# Side-chain recognition of a bacterial HTH cro/C1-type protein

The target was a bacterial HTH cro/C1-type domain-containing protein.

Target sequence: MTREIPLDTPGEILAEEWLGPMGITQYALAKAIDVPARRINEIVQGKRAITADTAVRLGAFFGVDPQSWMNLQTHYDTEQAREKLGDRLIQIRRNGVANESIASLR

Starting minibinder: MSEYEEYYKEKDELAKLAEENGVDMSEELEKAKELIKKKGNPITAIMFLQYHKWMIEEEIKKQ

Structure prediction before any mutation:
């Protein structure tokens, strides 16, 4: 399924909805949560996923449940996987329906 | 719990905390609704509500 509105990466959300409005640089954030600046830069660039370690650090810094940062990442990953698989999911669903139909004819 | 159920829970908690402490959060509550429309899901709105709830809680501790 192709989205009508492109799904933001978790890093885009971090930059656009948090760092930008708060006037916090990537370097300042990295220093504040004690991670290498490259980690924050790669997340913002969409090159690196938010891991549990990063989610806990971000949650502490922003006063947000770390699970919410993980939810951003898993939502993005799931939607990207759906988009990549595309029509293959239709066939997979048909295979599941065919097995269910065979079982029910008994 | 669905993400929309969590959004409404966080919204109600912020609204209640704001009212109890005489803080006007009407703009922030509207922004959370806008975030759902902008992002197509409630996750960022949930986080925004949590952040503001935490900010009020921290201000209370200073009193």
């Amino acid at each position: 399924m192709t989205r009508e509105i492109p799904l933001d990466t978790p890093g885009e959300i971090l930059a656009e909805e948090w760092l930008g409005p708060m006037g916090i640089t990537q370097y300042a954030l990295a220093k504040a949560i004690d991670v290498p600046a490259r980690r924050i830069n790669e997340i913002v660039q969409g090159k690196r996923a938010i891991t549990a370690d990063t989610a806990v650090r971000l949650g502490a810094f922003f006063g947000v449940d770390p699970q919410s940062w993980m939810n951003l990442q898993t939502h993005y990953d799931t939607e990207q996987a759906r988009e990549k698989l595309g029509d293959r999911l239709i066939q997979i669903r048909r295979n599941g329906v065919a097995n269910e139909s065979i079982a029910s004819l008994r | 719990m669905s993400e929309y159920e969590e959004y409404y829970k966080e919204k109600d908690e912020l609204a209640k905390l704001a009212e109890e402490n005489g803080v006007d959060m009407s703009e922030e509550l509207e922004k959370a609704k806008e975030l759902i429309k902008k992002k197509g899901n409630p996750i960022t709105a949930i986080m925004f509500l949590q952040y503001h709830k935490w900010m009020i809680e921290e201000e209370i501790k200073k009193q």

All structures and binding effects here were computed, and only experiments could confirm them.

## The L72 patch and the acidic edge

The first mutant, E19K/I43T, was predicted to bind far worse than the starting design. On binder helix 3, I43 had packed against target N71, L72 and H75, whereas the smaller threonine lay against S68 and L72. Binder T44 also lost its contact with target E17. Position 19, on helix 1, made no lasting contact with either side chain. Reduced packing may have contributed, but the mutations were not tested separately.

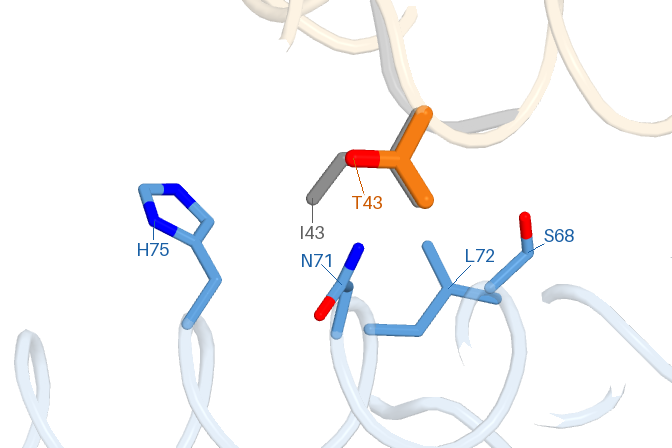
Binder mutation I43T beside target S68, N71, L72 and H75, with the old side chain gray, the new one orange and target residues blue. These views use one predicted model apiece and draw its polar contacts as dashes; a bond that most other predictions lack is treated as absent in the text.

The model estimated that N41F/I43L greatly diminished binding. Binder loop residue N41 had only grazed target L7 and H75, while phenylalanine packed against both and against L72. Leucine at 43 kept the partners of isoleucine. These contacts did not explain the loss, and the starting design remained the parent sequence.

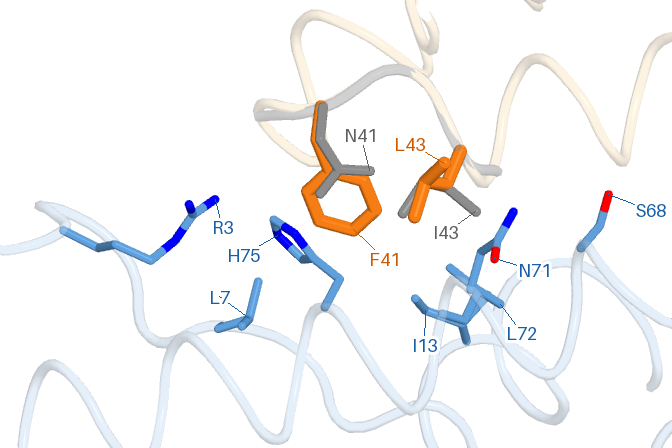
N41F and I43L with target L7, N71, L72 and H75.

For E19K/K39Y, predicted binding moved upward. On binder helix 2, K39 had formed salt bridges with target D8, E16 and E17. Tyrosine instead packed against D8, I13 and E17 and hydrogen-bonded to E17. Exposed salt bridges compete with water, so a ring that covered nonpolar surface while keeping a polar bond may have been worth more. K19 again made no lasting contact, although an indirect effect could not be excluded. This mutant became the parent sequence.

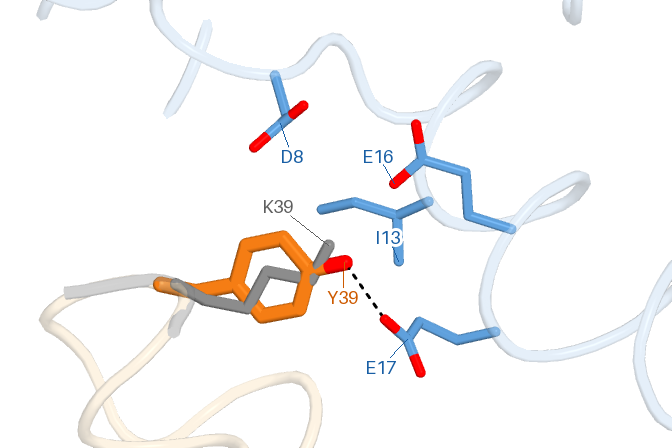
K39Y with target D8, I13, E16 and E17.

## The hydrophobic center around W18

Put simply, M47I/Q50I made the modelled binder hold the target much less tightly. M47, on helix 3, had nestled among target W18, V64, S68, W69 and L72, and the shorter, branched isoleucine no longer reached L72. Isoleucine at 50 still touched target V64 but could not reproduce the glutamine's hydrogen bond to the D65 backbone. Either loss could have mattered.

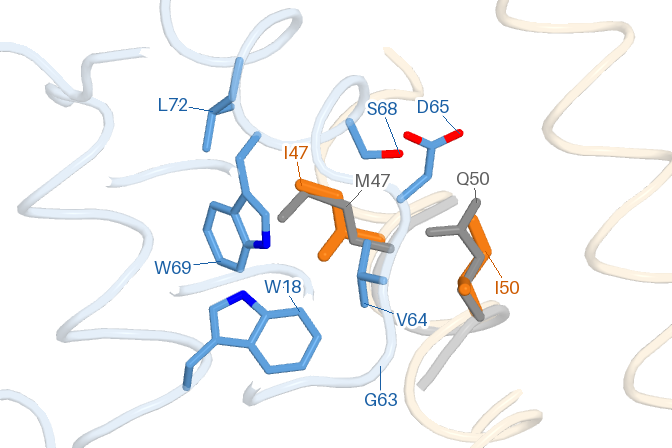
M47I and Q50I with target W18, V64, D65, S68, W69 and L72.

With Y39E/M47F, predicted binding came out far weaker than for the parent sequence. The mutant could not be placed reliably on the target, so its contacts were unknown. Plausibly, glutamate was repelled by the target's acidic edge, or a rigid ring fitted poorly where flexible methionine had lain.

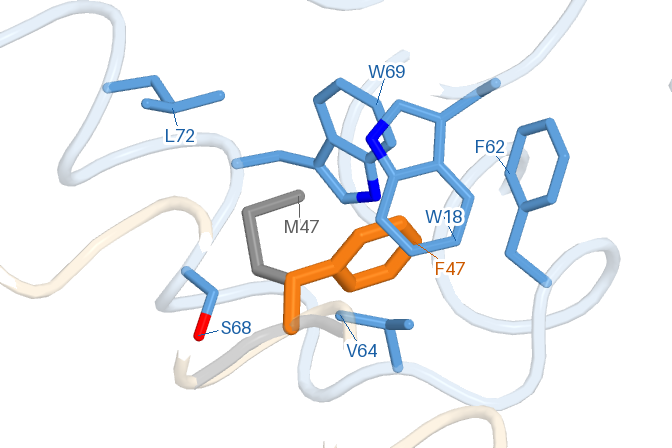
M47F, overlaid on the earlier design's pose, with target W18, V64, W69 and L72.

The computed effect of E3D/I43Q was strongly detrimental. Glutamine at binder position 43 retained the contacts with target N71, L72 and H75, and the shortened acid on helix 1 brushed H75 instead of N71. So small a change in contacts left the result unexplained.

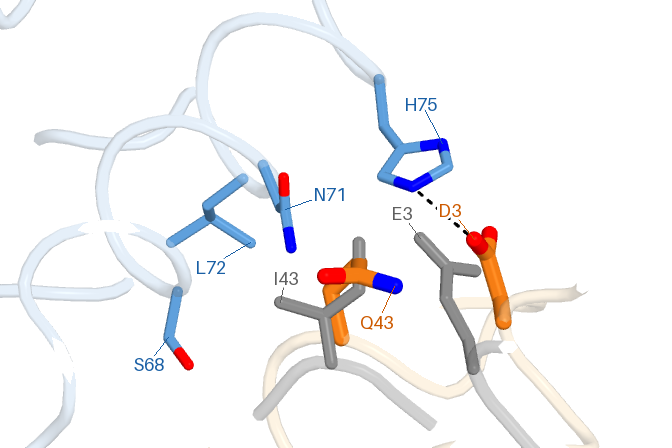
E3D and I43Q with target S68, N71, L72 and H75.

M47K/Y51L was judged far worse in predicted binding, and the model settled on no dependable arrangement for it. Lysine resembles methionine in length, but burying its charge among the target's tryptophans would probably be costly. Leucine also removed the binder ring that had rested on target W18 and M22.

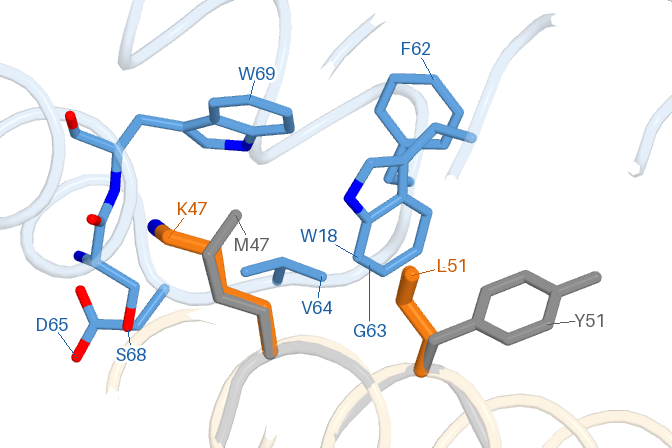
M47K and Y51L, overlaid on the earlier design's pose, with target W18, F62, V64 and W69.

By the model's estimate, M47L/Q50S sharply reduced binding, again leaving the complex uncertain. Leucine preserved hydrophobicity but introduced a branch, and serine was probably too short to reach the target's D65 backbone. Shape and reach may therefore have mattered as much as chemical class. None of these mutations was retained.

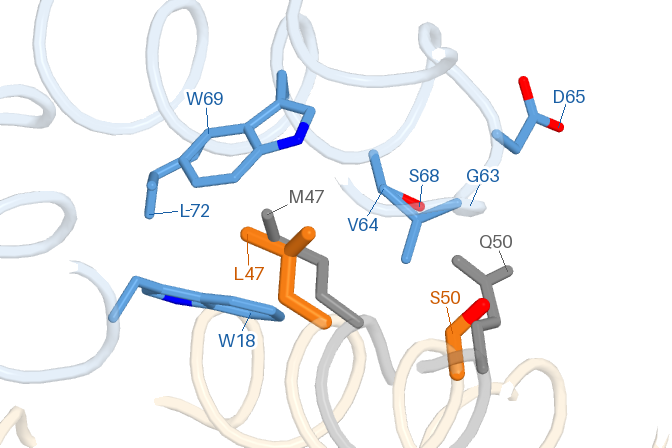
M47L and Q50S with target W18, V64, D65, W69 and L72.

## The rim at D65 and E17

The predicted direction for E6W/Y51F was toward stronger binding. On binder helix 1, E6 had sat close to the like charge of target D65, and tryptophan replaced that pairing with a packing contact. F51 rested on target W18 and M22 just as tyrosine had, suggesting that the hydroxyl was dispensable. Relief of repulsion was a plausible cause, though neither mutation was isolated. Both entered the parent sequence.

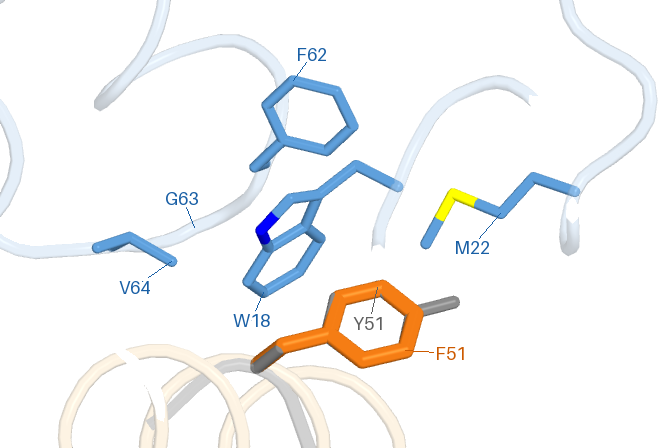
Y51F with target W18, M22 and F62.

In short, Y39D/I46R left the binder with a much looser predicted grip. Aspartate at 39 made no lasting contact where tyrosine had covered target D8, I13 and E17. Binder I46 had only skimmed target S68, and arginine there formed a salt bridge with D65, while binder W6 lost its packing on that residue. Further salt bridges, from binder K31 to target E17 and binder K38 to target D8, apparently did not compensate.

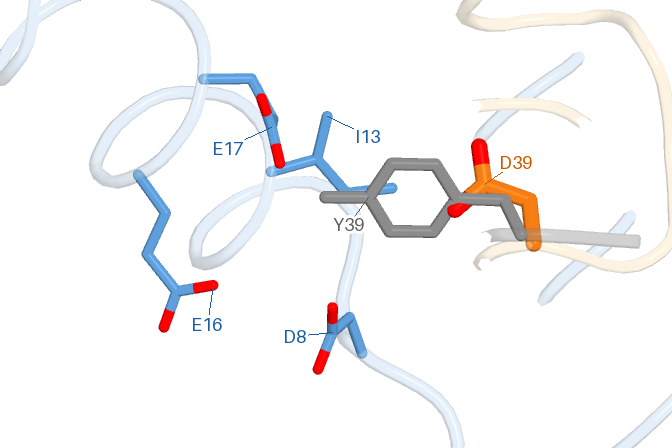
Y39D with target D8, I13, E16 and E17.

With W6E/Y39K/T44S, computed binding fell below that of the parent sequence. The two reversions restored the like-charge pairing with target D65 and traded the tyrosine's packing for salt bridges to D8 and E17. Binder S44 gained a hydrogen bond to target E17, but binder L35 and K38 lost their contacts with it. The result was consistent with a preference for aromatics at 6 and 39, without apportioning the loss.

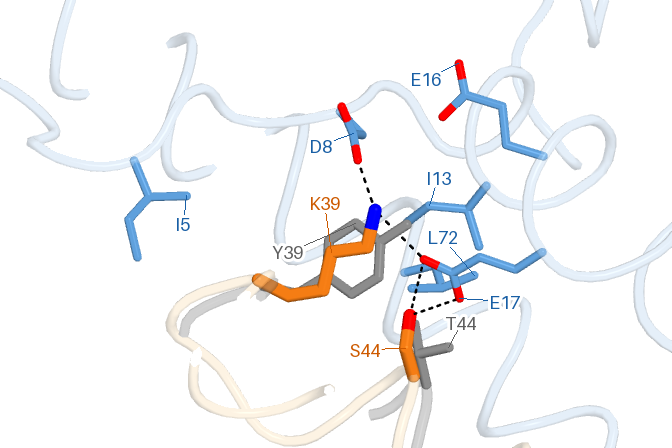
Y39K and T44S with target D8, I13, E16 and E17.

## Helix 3 and its flanks

The predicted effect of I43T/I46L/F48Y was favorable, and all three mutations joined the parent sequence. T43 packed against target S68 and L72, giving up the isoleucine's contact with N71 but hydrogen-bonding to H75. Binder E3 now formed hydrogen bonds to both N71 and H75. L46 and Y48, like their predecessors, only grazed target S68 and W18, respectively.

In the first mutant, I43T had accompanied a large predicted loss, and these hydrogen bonds had been absent. The value of threonine thus seemed to depend on its surroundings, perhaps on whether this polar network could form.

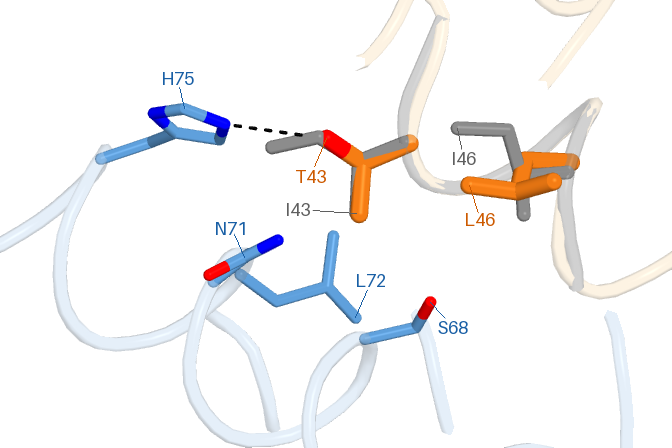
I43T and I46L with target S68, N71, L72 and H75.

K31R/T44H was rated far worse for predicted binding. On binder helix 2, arginine turned a marginal contact with target E17 into a salt bridge. Histidine at 44 extended the threonine's packing on E17 to target I13 and W18, and hydrogen-bonded to W18. The added contacts did not account for the decline, although crowding or the cost of burying a polar ring was possible.

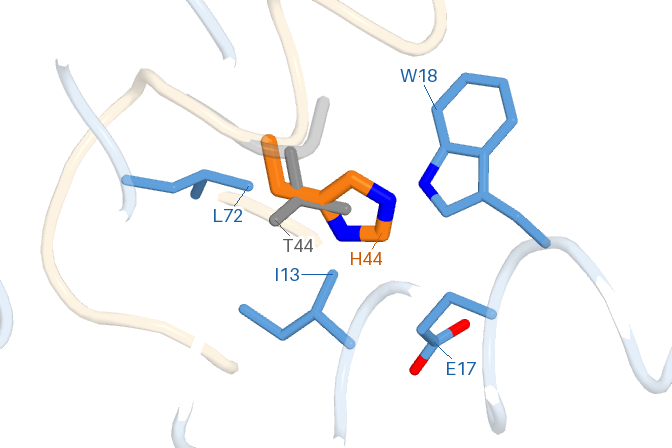
T44H with target I13, E17, W18 and L72.

The model estimated that Y39K/M47S severely weakened binding, and it found no trustworthy docking position. Serine would be expected to leave the space between target W18 and W69 largely empty. Lysine at 39 had been compatible with a defined complex before, which made the loss of binder M47 the likelier cause.

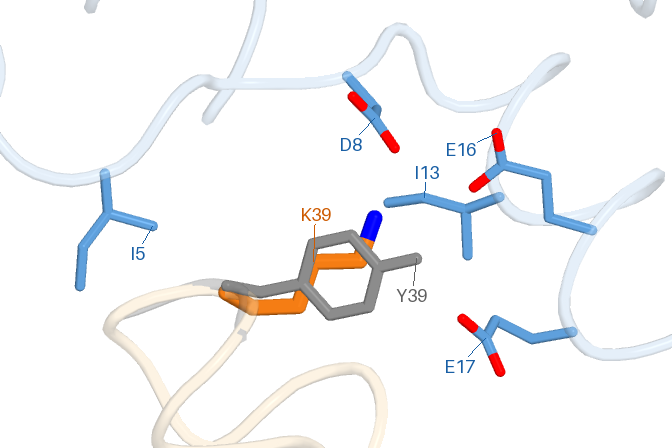
Y39K, overlaid on the earlier design's pose, with target D8, I13, E16 and E17.

For Y39E/L46R, predicted binding moved steeply downward. Glutamate at 39 touched only target I13, losing the tyrosine's contacts with D8 and E17. Arginine at 46 again paired with target D65, and binder W6 again lost its contact there, suggesting competition for that residue. The hydrogen bonds from binder E3 and T43 to target H75 also disappeared.

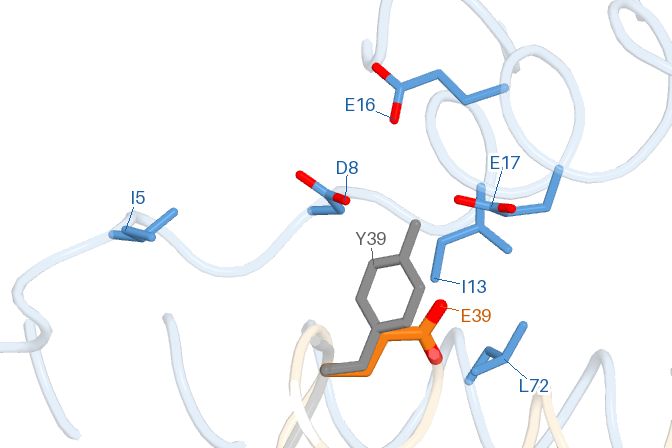
Y39E with target D8, I13, E16 and E17.

Stated simply, E3M/N41S/Q50E made the modelled binder adhere far less tightly. Methionine at 3 could not maintain the hydrogen bonds to target N71 and H75, and binder T43 lost its own bond to H75. Serine at 41 gave up a marginal contact with H75. Glutamate at 50 still packed against target V64, but it lacked the amide needed to donate a hydrogen bond to the D65 backbone and brought a like charge near that aspartate.

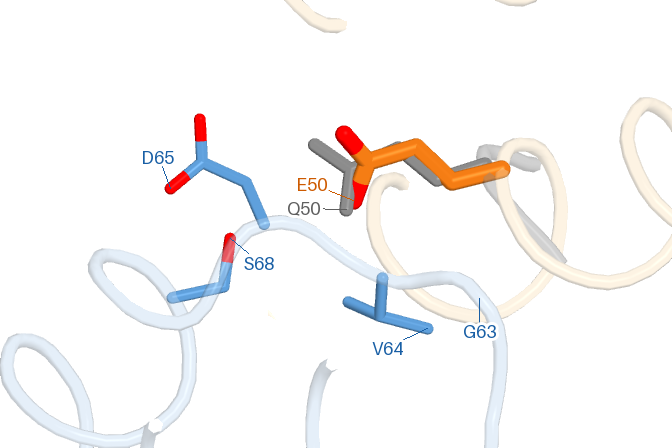
Q50E with target G63, V64, D65 and S68.

## What the target asks of a binder

The best design carried E6W/E19K/K39Y/I43T/I46L/F48Y/Y51F. It had a confidently modelled interface and was predicted to bind far better than the starting design.

Final sequence: MSEYEWYYKEKDELAKLAKENGVDMSEELEKAKELIKKYGNPTTALMYLQFHKWMIEEEIKKQ

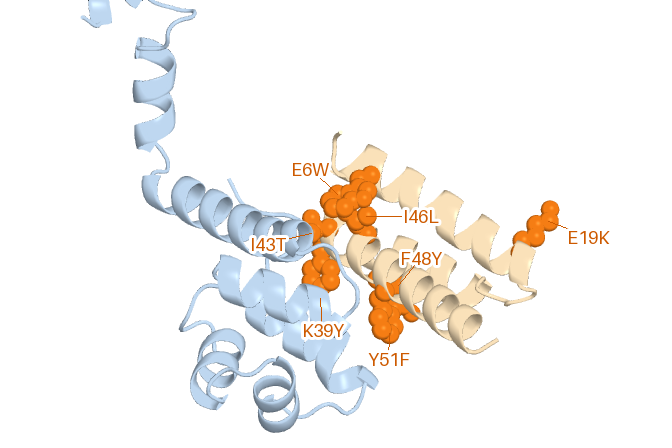
The final complex, with the target pale blue, the binder pale orange and side chains that differ from the start as orange spheres.

The predictions favored a hydrophobic center on binder helix 3, with flexible M47 against target W18, V64, W69 and L72, and F51 against W18 and M22. Binder W54, which was never varied, covered target F62 and G63. Beside this center, they favored glutamine at 50, bonded to the target's D65 backbone.

At the acidic rim, the preferred side chains were aromatic: binder Y39 over target D8, I13 and E17, and binder W6 against target D65 and Q67. Binder L35, K38 and the small T44 also engaged E17. Near target N71 and H75, the predictions favored binder E3 and T43 when both could form hydrogen bonds.

They argued against replacing M47 or Q50, placing acids at 6 or 39, and introducing histidine at 44 or arginine at 46, although each of these was tested only alongside other mutations. Additional contacts, salt bridges included, were no guarantee of stronger predicted binding.